The target is a phage tail assembly protein from an unclassified Brevundimonas.

Target sequence: MTDKTPTAVAVASSNITVVKDSDGRELHIKKLNTLEGAKLTRACGDAASNQPYMIYATLAASVRQIDDTPMQFPKSVDQVESLIGRLDDAGMEAVARWAESLAPQNQDDVWSAAKN

Starting minibinder sequence: SEIDNYTEEELRFYLRFYMRMFFASEEELEEFLRLNEESVENNPNPSEESRAHLRFLRRLFRLYKREEEEKKKKQ

Co-folded model of the target and the binder:
Amino acid sequence: MTDKTPTAVAVASSNITVVKDSDGRELHIKKLNTLEGAKLTRACGDAASNQPYMIYATLAASVRQIDDTPMQFPKSVDQVESLIGRLDDAGMEAVARWAESLAPQNQDDVWSAAKN
Amino acid sequence: SEIDNYTEEELRFYLRFYMRMFFASEEELEEFLRLNEESVENNPNPSEESRAHLRFLRRLFRLYKREEEEKKKKQ
């Protein structure tokens, strides 16, 4: 029952991680998919050539809800920066820590290399 | 233009970040590159920043392919 076809949209929504930031807010975080990544790149416009900026934008866009408030996916640089500002240092640090906790492909790669 | 001057070590850092955050597979990375290529190609007068960003993504994809080939050789 792990079909990743049309029902995967509903299953993909179950990949939300909830973390607390240092201000006690609950952040609901979900990885971007490819289309969301492309839309974020377009929203950032010329700023997308700045890779440190894109890291902050990507982290911020991964936050889908703060406490009880759903966040809209940003559609412009102004909306990206508004989201970053809403997260503030506490929120950005929490989502960055979540991103660092994602399983590195290295463990899977070592395991795959050993089996192949 | 600073984006053109990233070292290979910096490119690896960005590749790893995007593989964690956007992509689960080579197919998703290829699709992301295609979407960005299409966006620039549909613009009759793309900015230098857009073109530089696309060059960066192409460098990331080439690095990914090279590292995948190196992994296969170690097996």
């Amino acid at each position: 029952m792990t079909d990743k076809t049309p029902t995967a949209v509903a299953v993909a929504s179950s990949n939300i991680t909830v973390v607390k930031d240092s201000d006690g807010r609950e952040l609901h975080i979900k990885k971007l998919n490819t289309l969301e990544g492309a839309k974020l790149t377009r929203a950032c416009g010329d700023a997308a050539s700045n890779q440190p900026y894109m890291i902050y934008a990507t982290l911020a866009a991964s936050v889908r809800q703060i406490d009880d408030t759903p966040m809209q996916f940003p559609k412009s640089v102004d909306q990206v920066e508004s989201l970053i500002g809403r997260l503030d240092d506490a929120g950005m640090e929490a989502v960055a820590r979540w991103a660092e906790s994602l399983a590195p492909q290295n463990q899977d790669d070592v395991w795959s290399a050993a089996k192949n | 233009s600073e984006i053109d001057n990233y070292t290979e070590e910096e490119l690896r850092f960005y590749l790893r970040f995007y593989m964690r955050m956007f992509f689960a597979s080579e197919e998703e990375l290829e699709e992301f590159l295609r979407l960005n290529e299409e966006s620039v190609e549909n613009n009759p007068n793309p900015s230098e920043e857009s073109r530089a960003h696309l060059r960066f993504l192409r460098r990331l994809f080439r690095l990914y392919k090279r590292e995948e080939e190196e992994k296969k050789k170690k097996q």

All structures and effects described here come from computation, and none has been measured in an experiment.

## Trial 1: Phe22 and Lys71

Changing the binder's phenylalanine 22 to glycine and lysine 71 to arginine is predicted to be beneficial. Phe22, in helix 1, rests against the target's Leu32, Gly37 and Thr58, whereas glycine only grazes Lys31 and Leu32. Arg71, in helix 3, gives up the lysine's salt bridge to target Asp109.

Nearby binder residues adjust: Met21 reaches target Leu59, Phe23 reaches Thr34, and Arg20 moves its hydrogen bond from Lys31 to the backbone of Ala99. Removing a bulky ring may let this region settle, though neither substitution is tested alone. Both enter the baseline, the best design so far, against which the next trial is compared.

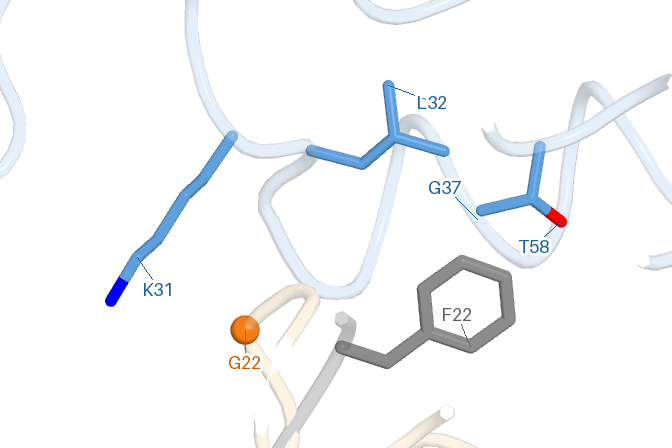
Phenylalanine 22 to glycine beside target Lys31, Leu32, Gly37 and Thr58, with the old side chain in gray, the new in orange and target residues in blue. These views use one predicted model apiece and draw its polar contacts as dashes; only those that persist from model to model count as bonds in the text.

## Trial 2: Ser39

Serine 39 to aspartate, in binder helix 2, is predicted to be beneficial. The serine hardly reaches target Arg42, while the aspartate lies against it and forms a salt bridge. Pairing opposite charges is the likely source of the gain, even though binder Arg20 loses its hydrogen bond to Ala99. Binder Phe23 also picks up target Gly37. Asp39 joins the baseline.

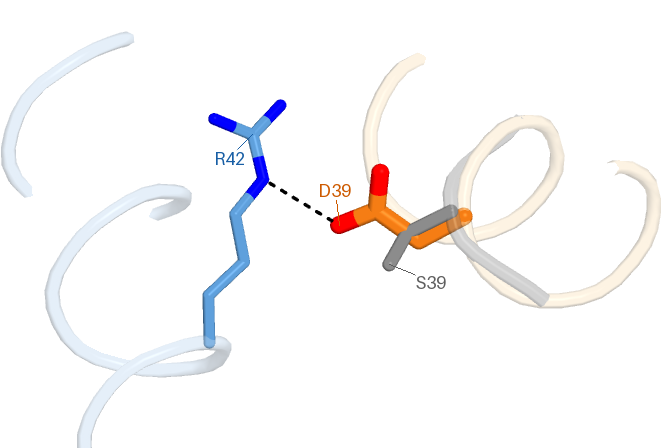
Serine 39 to aspartate, next to target Arg42.

## Trial 3: Arg20 and Leu35

Together, arginine 20 to glutamine and leucine 35 to phenylalanine are predicted to be deleterious. The long arginine in helix 1 leans on target Leu102, which the shorter glutamine only brushes. In helix 2, phenylalanine keeps the leucine's contacts with the target's own Leu35 and Ala38 and adds Thr34. Lost reach at 20 or excess bulk at 35 could be responsible. The baseline is unchanged.

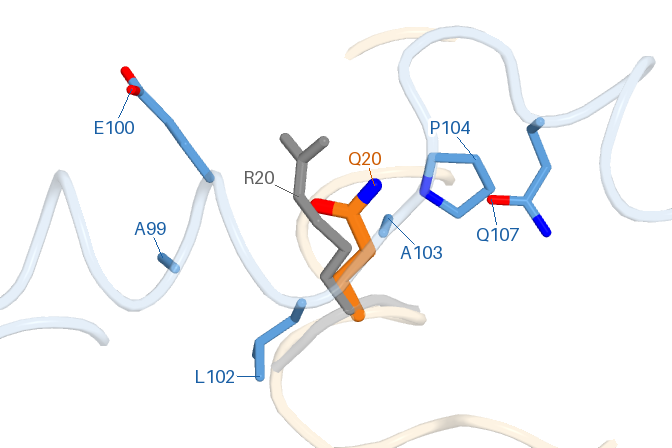
Arginine 20 to glutamine, near target Ala99, Leu102 and Ala103.

## Trial 4: Leu15, Met19 and Phe23

This trial changes leucine 15 to methionine, methionine 19 to phenylalanine and phenylalanine 23 to histidine, and is predicted to be strongly deleterious. In helix 1, Leu15 sits against target Trp111 and Met19 skims it, but neither replacement holds a lasting contact with the target. His23, in the following loop, keeps Thr34 and loses Gly37. Losing the nonpolar cover on Trp111 is a plausible cause, and all three substitutions are dropped.

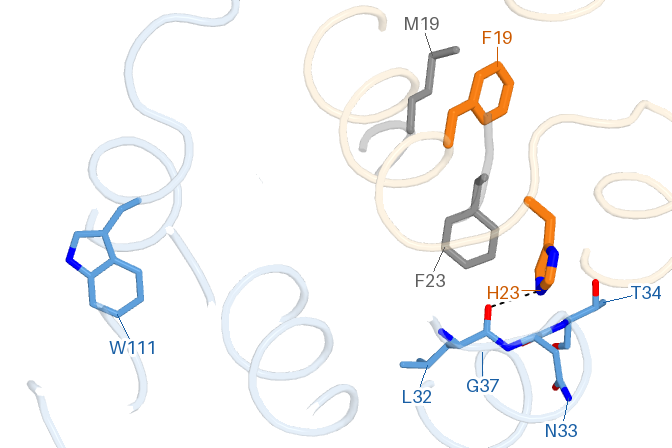
Phenylalanine 23 to histidine and methionine 19 to phenylalanine, with target Thr34, Gly37 and Trp111.

## Trial 5: His53

The prediction for histidine 53 to phenylalanine, in helix 3, is deleterious. Histidine fits against target Thr41, Ala48 and Ser49, and phenylalanine retains only the first two. Binder Glu49 takes up contact with Ser49, while Asp39 fits less closely against target Arg42. With a threonine and a serine at hand, this patch may prefer the smaller, polar ring. His53 stays.

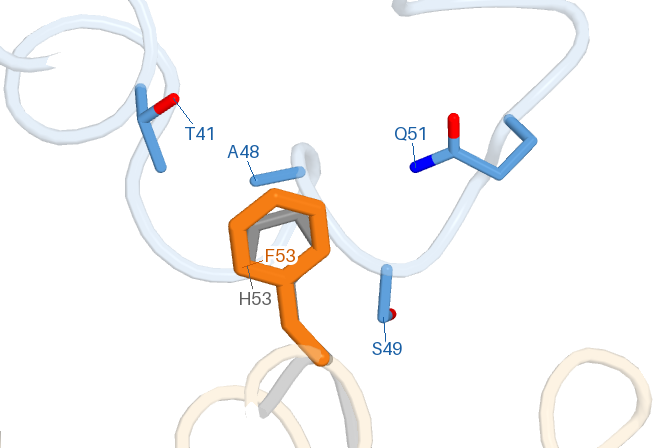
Histidine 53 to phenylalanine, among target Thr41, Ala48, Ser49 and Gln51.

## Trial 6: Glu49, His53 and Phe56

Glutamate 49 to leucine, histidine 53 to asparagine and phenylalanine 56 to leucine are predicted to be strongly deleterious as a set. In the baseline, these helix 3 residues meet target Asp46, the patch around Ala48, and Gln51, respectively. The variant cannot be placed reliably on the target, so its contacts are unknown. Removing the like-charge pairing of Glu49 with Asp46 looks attractive, but two rings disappear along with it. Nothing is carried forward.

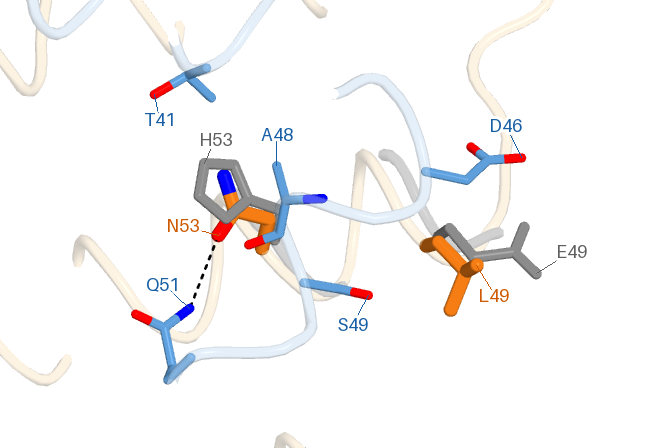
Histidine 53 to asparagine and glutamate 49 to leucine, with target Thr41, Asp46, Ala48 and Ser49.

## Trial 7: Arg16, Phe17 and Met21

A strongly deleterious effect is predicted for arginine 16 to valine, phenylalanine 17 to methionine and methionine 21 to tryptophan, all in helix 1. Val16 gains a contact with target Val110. However, Phe17 spans target Ile55, Thr58 and Leu59, and Met17 reaches only Ile55. Trp21 touches those three residues but loses the methionine's contacts with Trp98 and Ala99 and its backbone hydrogen bond to Leu32. The rigid tryptophan may fit poorly where a flexible chain can thread in. The baseline stands.

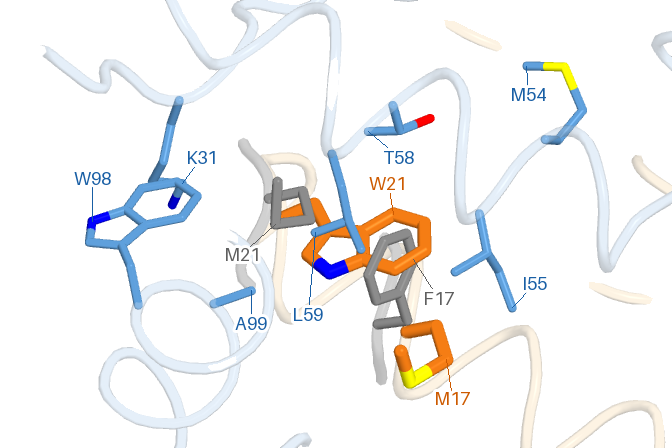
Methionine 21 to tryptophan and phenylalanine 17 to methionine, by target Ile55, Thr58, Leu59, Trp98 and Ala99.

## Trial 8: Phe17 and His53

Pairing phenylalanine 17 to tyrosine with histidine 53 to asparagine is predicted to be strongly deleterious. Each adds a hydrogen bond, Tyr17 to the backbone of target Ile55 and Asn53 to target Gln51. In exchange, position 17 leaves Thr58 and Leu59, position 53 leaves Thr41, and binder Met21 loses its backbone bond to Leu32. New hydrogen bonds must repay the cost of shedding water, and these apparently cannot also offset the poorer fit. Both substitutions are discarded.

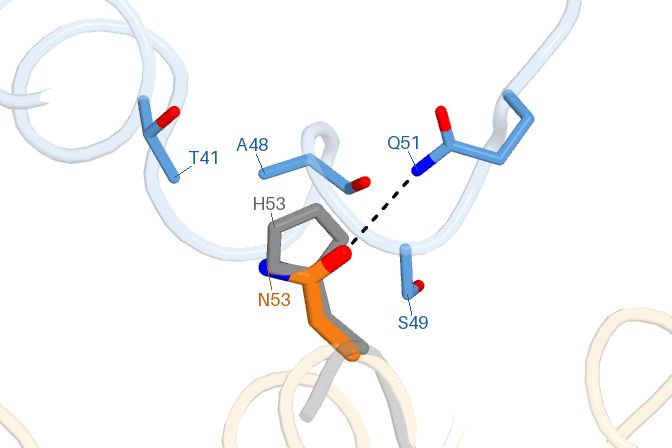
Histidine 53 to asparagine, with target Thr41, Ala48, Ser49 and Gln51.

## Trial 9: Phe32 and Glu49

Phenylalanine 32 to leucine plus glutamate 49 to arginine is predicted to be strongly deleterious. Phe32, in helix 2, covers target Gly37 and Ala38, small residues that leave room for a broad ring. Leucine may underfill that space, while arginine could in principle pair with target Asp46. No dependable binding arrangement emerges to check either idea, and the baseline holds.

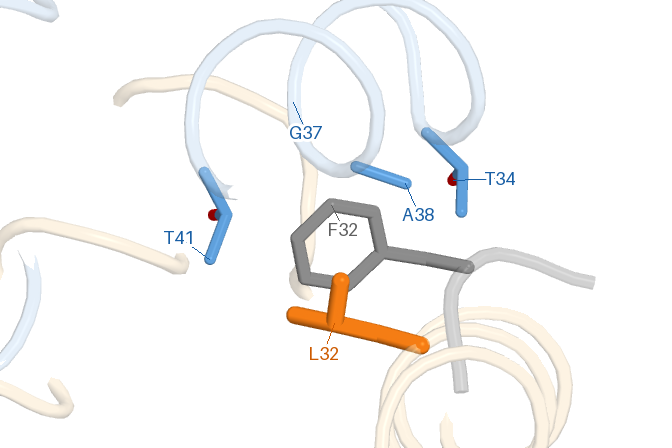
Phenylalanine 32 to leucine, facing target Thr34, Gly37, Ala38 and Thr41.

## Trial 10: Tyr14

On its own, tyrosine 14 to methionine is predicted to be deleterious. This helix 1 tyrosine lies across target Gln51 and Ile55, but methionine touches only Gln51. Binder Tyr6 and Arg20 gain hydrogen bonds to the target backbone, at Gln51 and Ala99, without rescuing the result. The tyrosine's shape seems to suit this site, and it is retained.

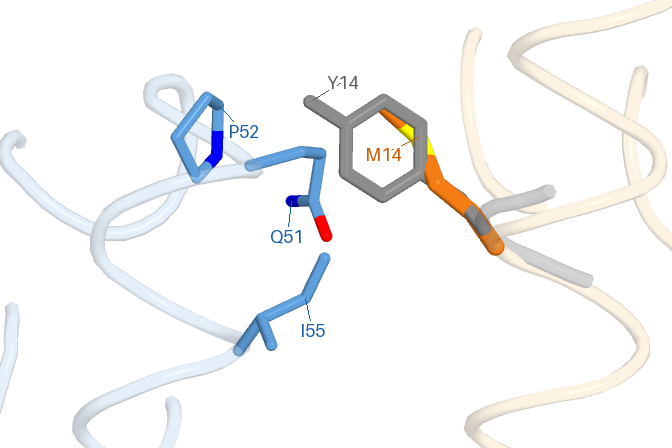
Tyrosine 14 to methionine, beside target Gln51, Pro52 and Ile55.

## Trial 11: Asn36

For asparagine 36 to aspartate, in helix 2, the predicted effect is strongly deleterious. Both side chains make only glancing contact with target Thr41, and binder Arg71 even gains a contact with target Trp111. The contacts do not explain the result. One possibility is that a negative charge sits poorly here without a partner such as Asp39 has. Asn36 remains.

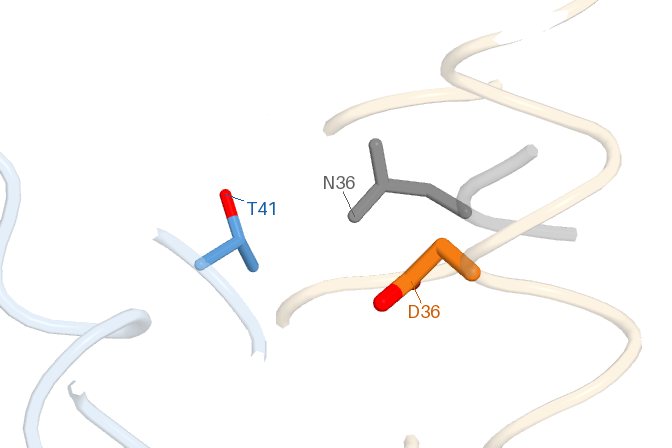
Asparagine 36 to aspartate, near target Thr41.

## Trial 12: Tyr14

Tyrosine 14 to tryptophan is predicted to be strongly deleterious. The larger ring keeps target Gln51 and Ile55 and adds Pro52, while binder Phe23 slips off Gly37. Touching more residues need not mean fitting better. Since methionine also fares worse, the site may call for the tyrosine's particular size or its hydroxyl group. The baseline keeps Tyr14.

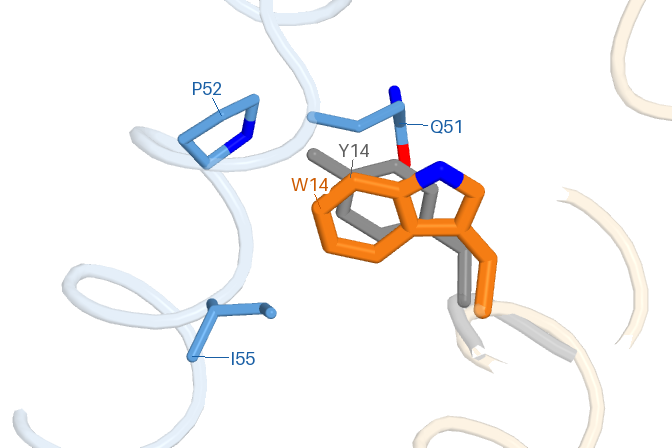
Tyrosine 14 to tryptophan, against target Gln51, Pro52 and Ile55.

## Trial 13: Met21

Changing methionine 21 to phenylalanine is predicted to be deleterious. The ring preserves contacts with target Thr58, Leu59, Trp98 and Ala99 and adds Leu102. However, the backbone hydrogen bond to Leu32 disappears, and binder Ile3 and Phe23 lose Gln51 and Gly37. As with tryptophan in trial 7, a stiff ring may nudge the binder out of position. Met21 is kept.

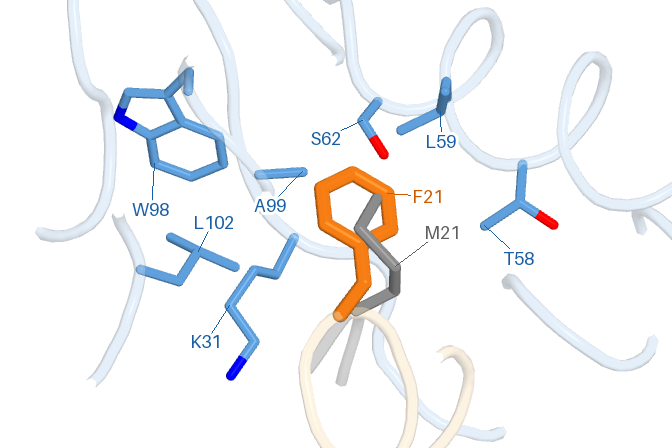
Methionine 21 to phenylalanine, among target Thr58, Leu59, Trp98, Ala99 and Leu102.

## Trial 14: Leu15 and Leu35

The combination of leucine 15 to lysine and leucine 35 to glycine is predicted to be strongly deleterious. In the baseline, binder Leu15 meets target Trp111, and binder Leu35 meets target Leu35 and Ala38. The modelled placement of the variant is too uncertain to read contacts from. Lysine brings charge to a nonpolar contact, while glycine removes a side chain and tends to weaken helices, so either could do harm. Both leucines stay.

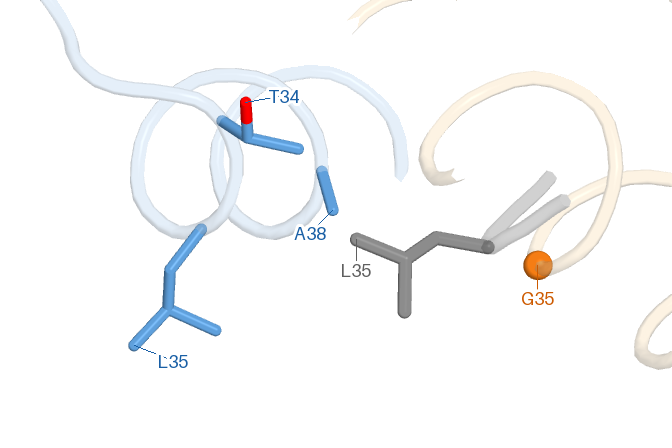
Binder leucine 35 to glycine, opposite target Thr34, Leu35 and Ala38.

## Trial 15: Phe13, Phe23 and Glu49

Here phenylalanine 13 to tyrosine, phenylalanine 23 to leucine and glutamate 49 to methionine come together, with a predicted deleterious effect. Tyr13, in helix 1, still meets target Ile55. Leu23 keeps Thr34 but not Gly37, and Met49 stays against Asp46 without the like charge. These modest contact changes reveal no clear cause, and the set is not adopted.

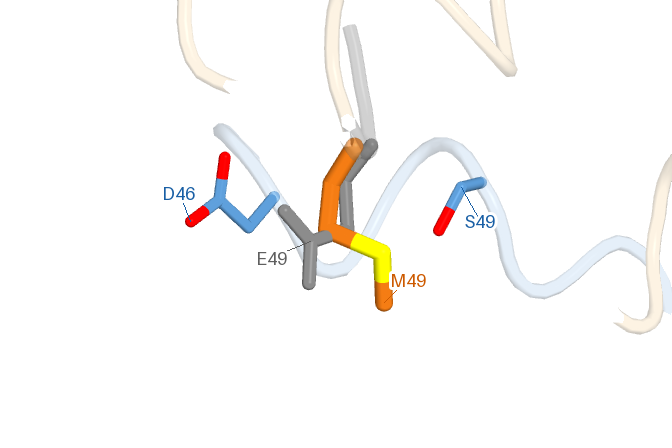
Glutamate 49 to methionine, by target Asp46 and Ser49.

## Trial 16: Arg12

Arginine 12 to tyrosine, in helix 1, is predicted to be neutral. The arginine has no persistent partner on the target, and tyrosine reaches Ala114, near the end of the target chain. A small contact at such a peripheral spot probably adds little. The baseline keeps Arg12.

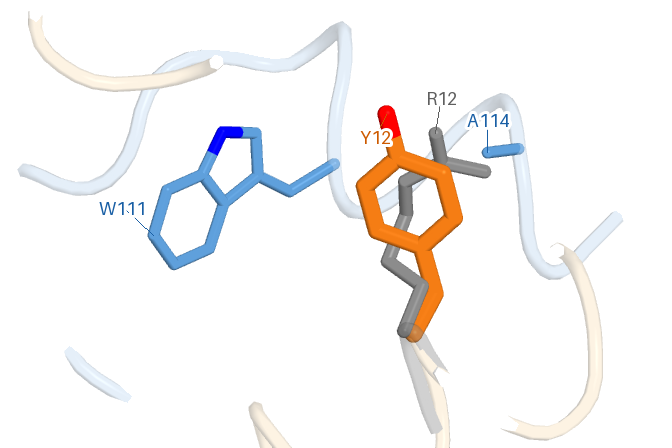
Arginine 12 to tyrosine, near target Trp111 and Ala114.

## Trial 17: Glu28 and His53

A deleterious effect is predicted when glutamate 28 to aspartate accompanies histidine 53 to phenylalanine. Either acid at position 28, in helix 2, only skims target Thr34. Phe53 again loses target Ser49, which binder Glu49 picks up. The resemblance to trial 5 suggests that Phe53 accounts for the setback. Neither substitution is kept.

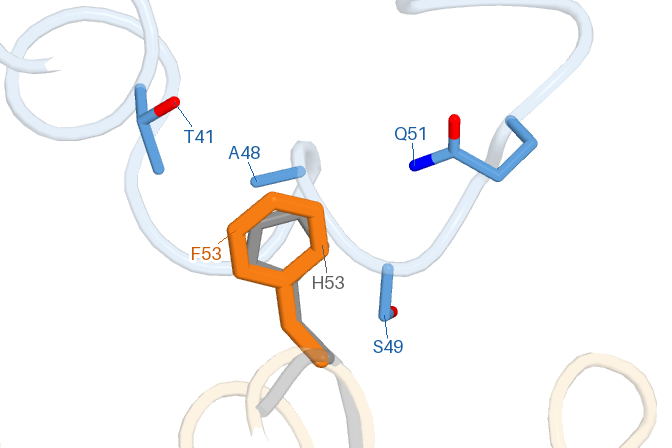
Histidine 53 to phenylalanine, with target Thr41, Ala48, Ser49 and Gln51.

## Trial 18: Phe23

Phenylalanine 23 to threonine is predicted to be neutral. The phenylalanine covers target Thr34 and Gly37, whereas threonine just brushes Thr34. This loop position therefore seems tolerant, and the loss of its Gly37 contact in earlier trials is unlikely to explain their outcomes. The baseline does not change.

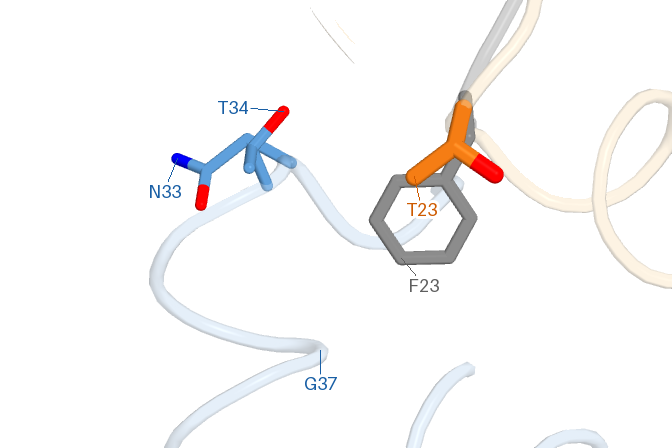
Phenylalanine 23 to threonine, beside target Asn33, Thr34 and Gly37.

## Trial 19: Gly22, Phe23 and Glu28

Glycine 22 to isoleucine, phenylalanine 23 to leucine and glutamate 28 to aspartate are jointly predicted to be beneficial. Isoleucine restores the contacts with target Leu32, Gly37 and Thr58 that the original Phe22 made, using a smaller side chain. Leu23 keeps Thr34, Asp28 remains marginal, and binder Arg20 regains its backbone hydrogen bond to Lys31. Binder Phe17 and Met21 lose Leu59, and Asp39 sits less snugly on Arg42 but keeps the salt bridge.

Filling the space at 22 without an aromatic ring is a plausible explanation, although no variant isolates it. All three substitutions are carried forward.

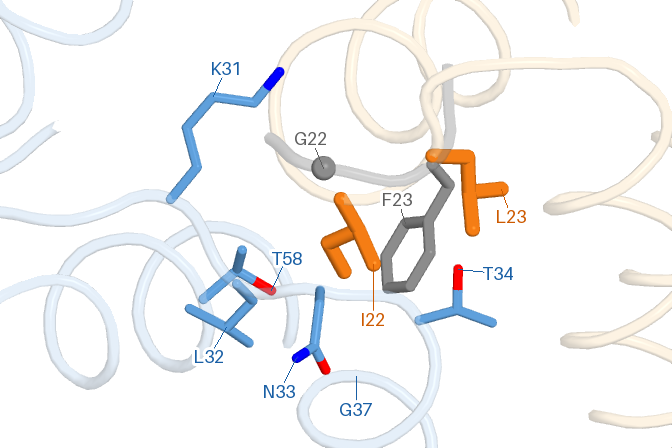
Glycine 22 to isoleucine and phenylalanine 23 to leucine, with target Leu32, Thr34, Gly37 and Thr58.

## The final design and what the target wants

Trial 19 gives the best design overall, predicted to be far better than the start and to form a confidently modelled interface. It differs from the start at Ile22, Leu23, Asp28, Asp39 and Arg71.

Final sequence: SEIDNYTEEELRFYLRFYMRMILASEEDLEEFLRLNEEDVENNPNPSEESRAHLRFLRRLFRLYKREEEERKKKQ

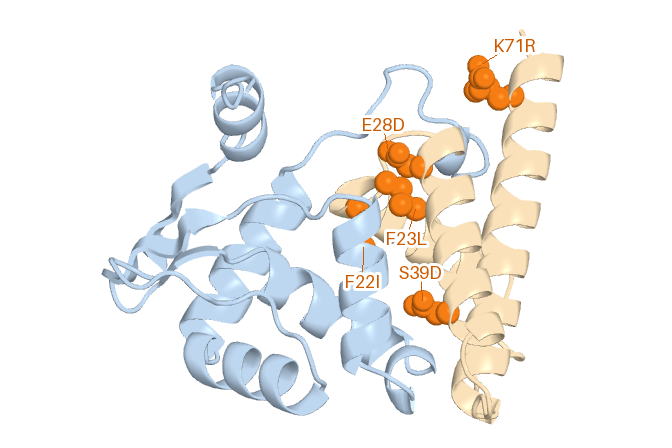
The final complex, with the target in pale blue, the binder in pale orange and the side chains that differ from the start as orange spheres.

The predictions favor a largely nonpolar helix 1 with closely matched side chains. Single substitutions support Tyr14 across target Gln51 and Ile55, and flexible Met21 against Thr58, Trp98 and Ala99. Grouped substitutions point less firmly to Phe17 on Ile55 and Thr58, Leu15 on Trp111, and a medium-sized aliphatic residue at 22.

On helix 2, the clearest gain comes from an acid at 39 opposite target Arg42. Position 36 is better left as uncharged asparagine, and Phe32 and Leu35 appear worth keeping over target Ala38. On helix 3, histidine is preferred at 53, against target Thr41, Ala48 and Ser49. Every variant replacing binder Glu49 fares worse despite its proximity to target Asp46, though each carries other substitutions too.

Binder positions 12 and 23 appear to allow some freedom. The predictions weigh against tryptophan at 14, aromatic rings at 21, aspartate at 36, and giving up a close fit to gain hydrogen bonds.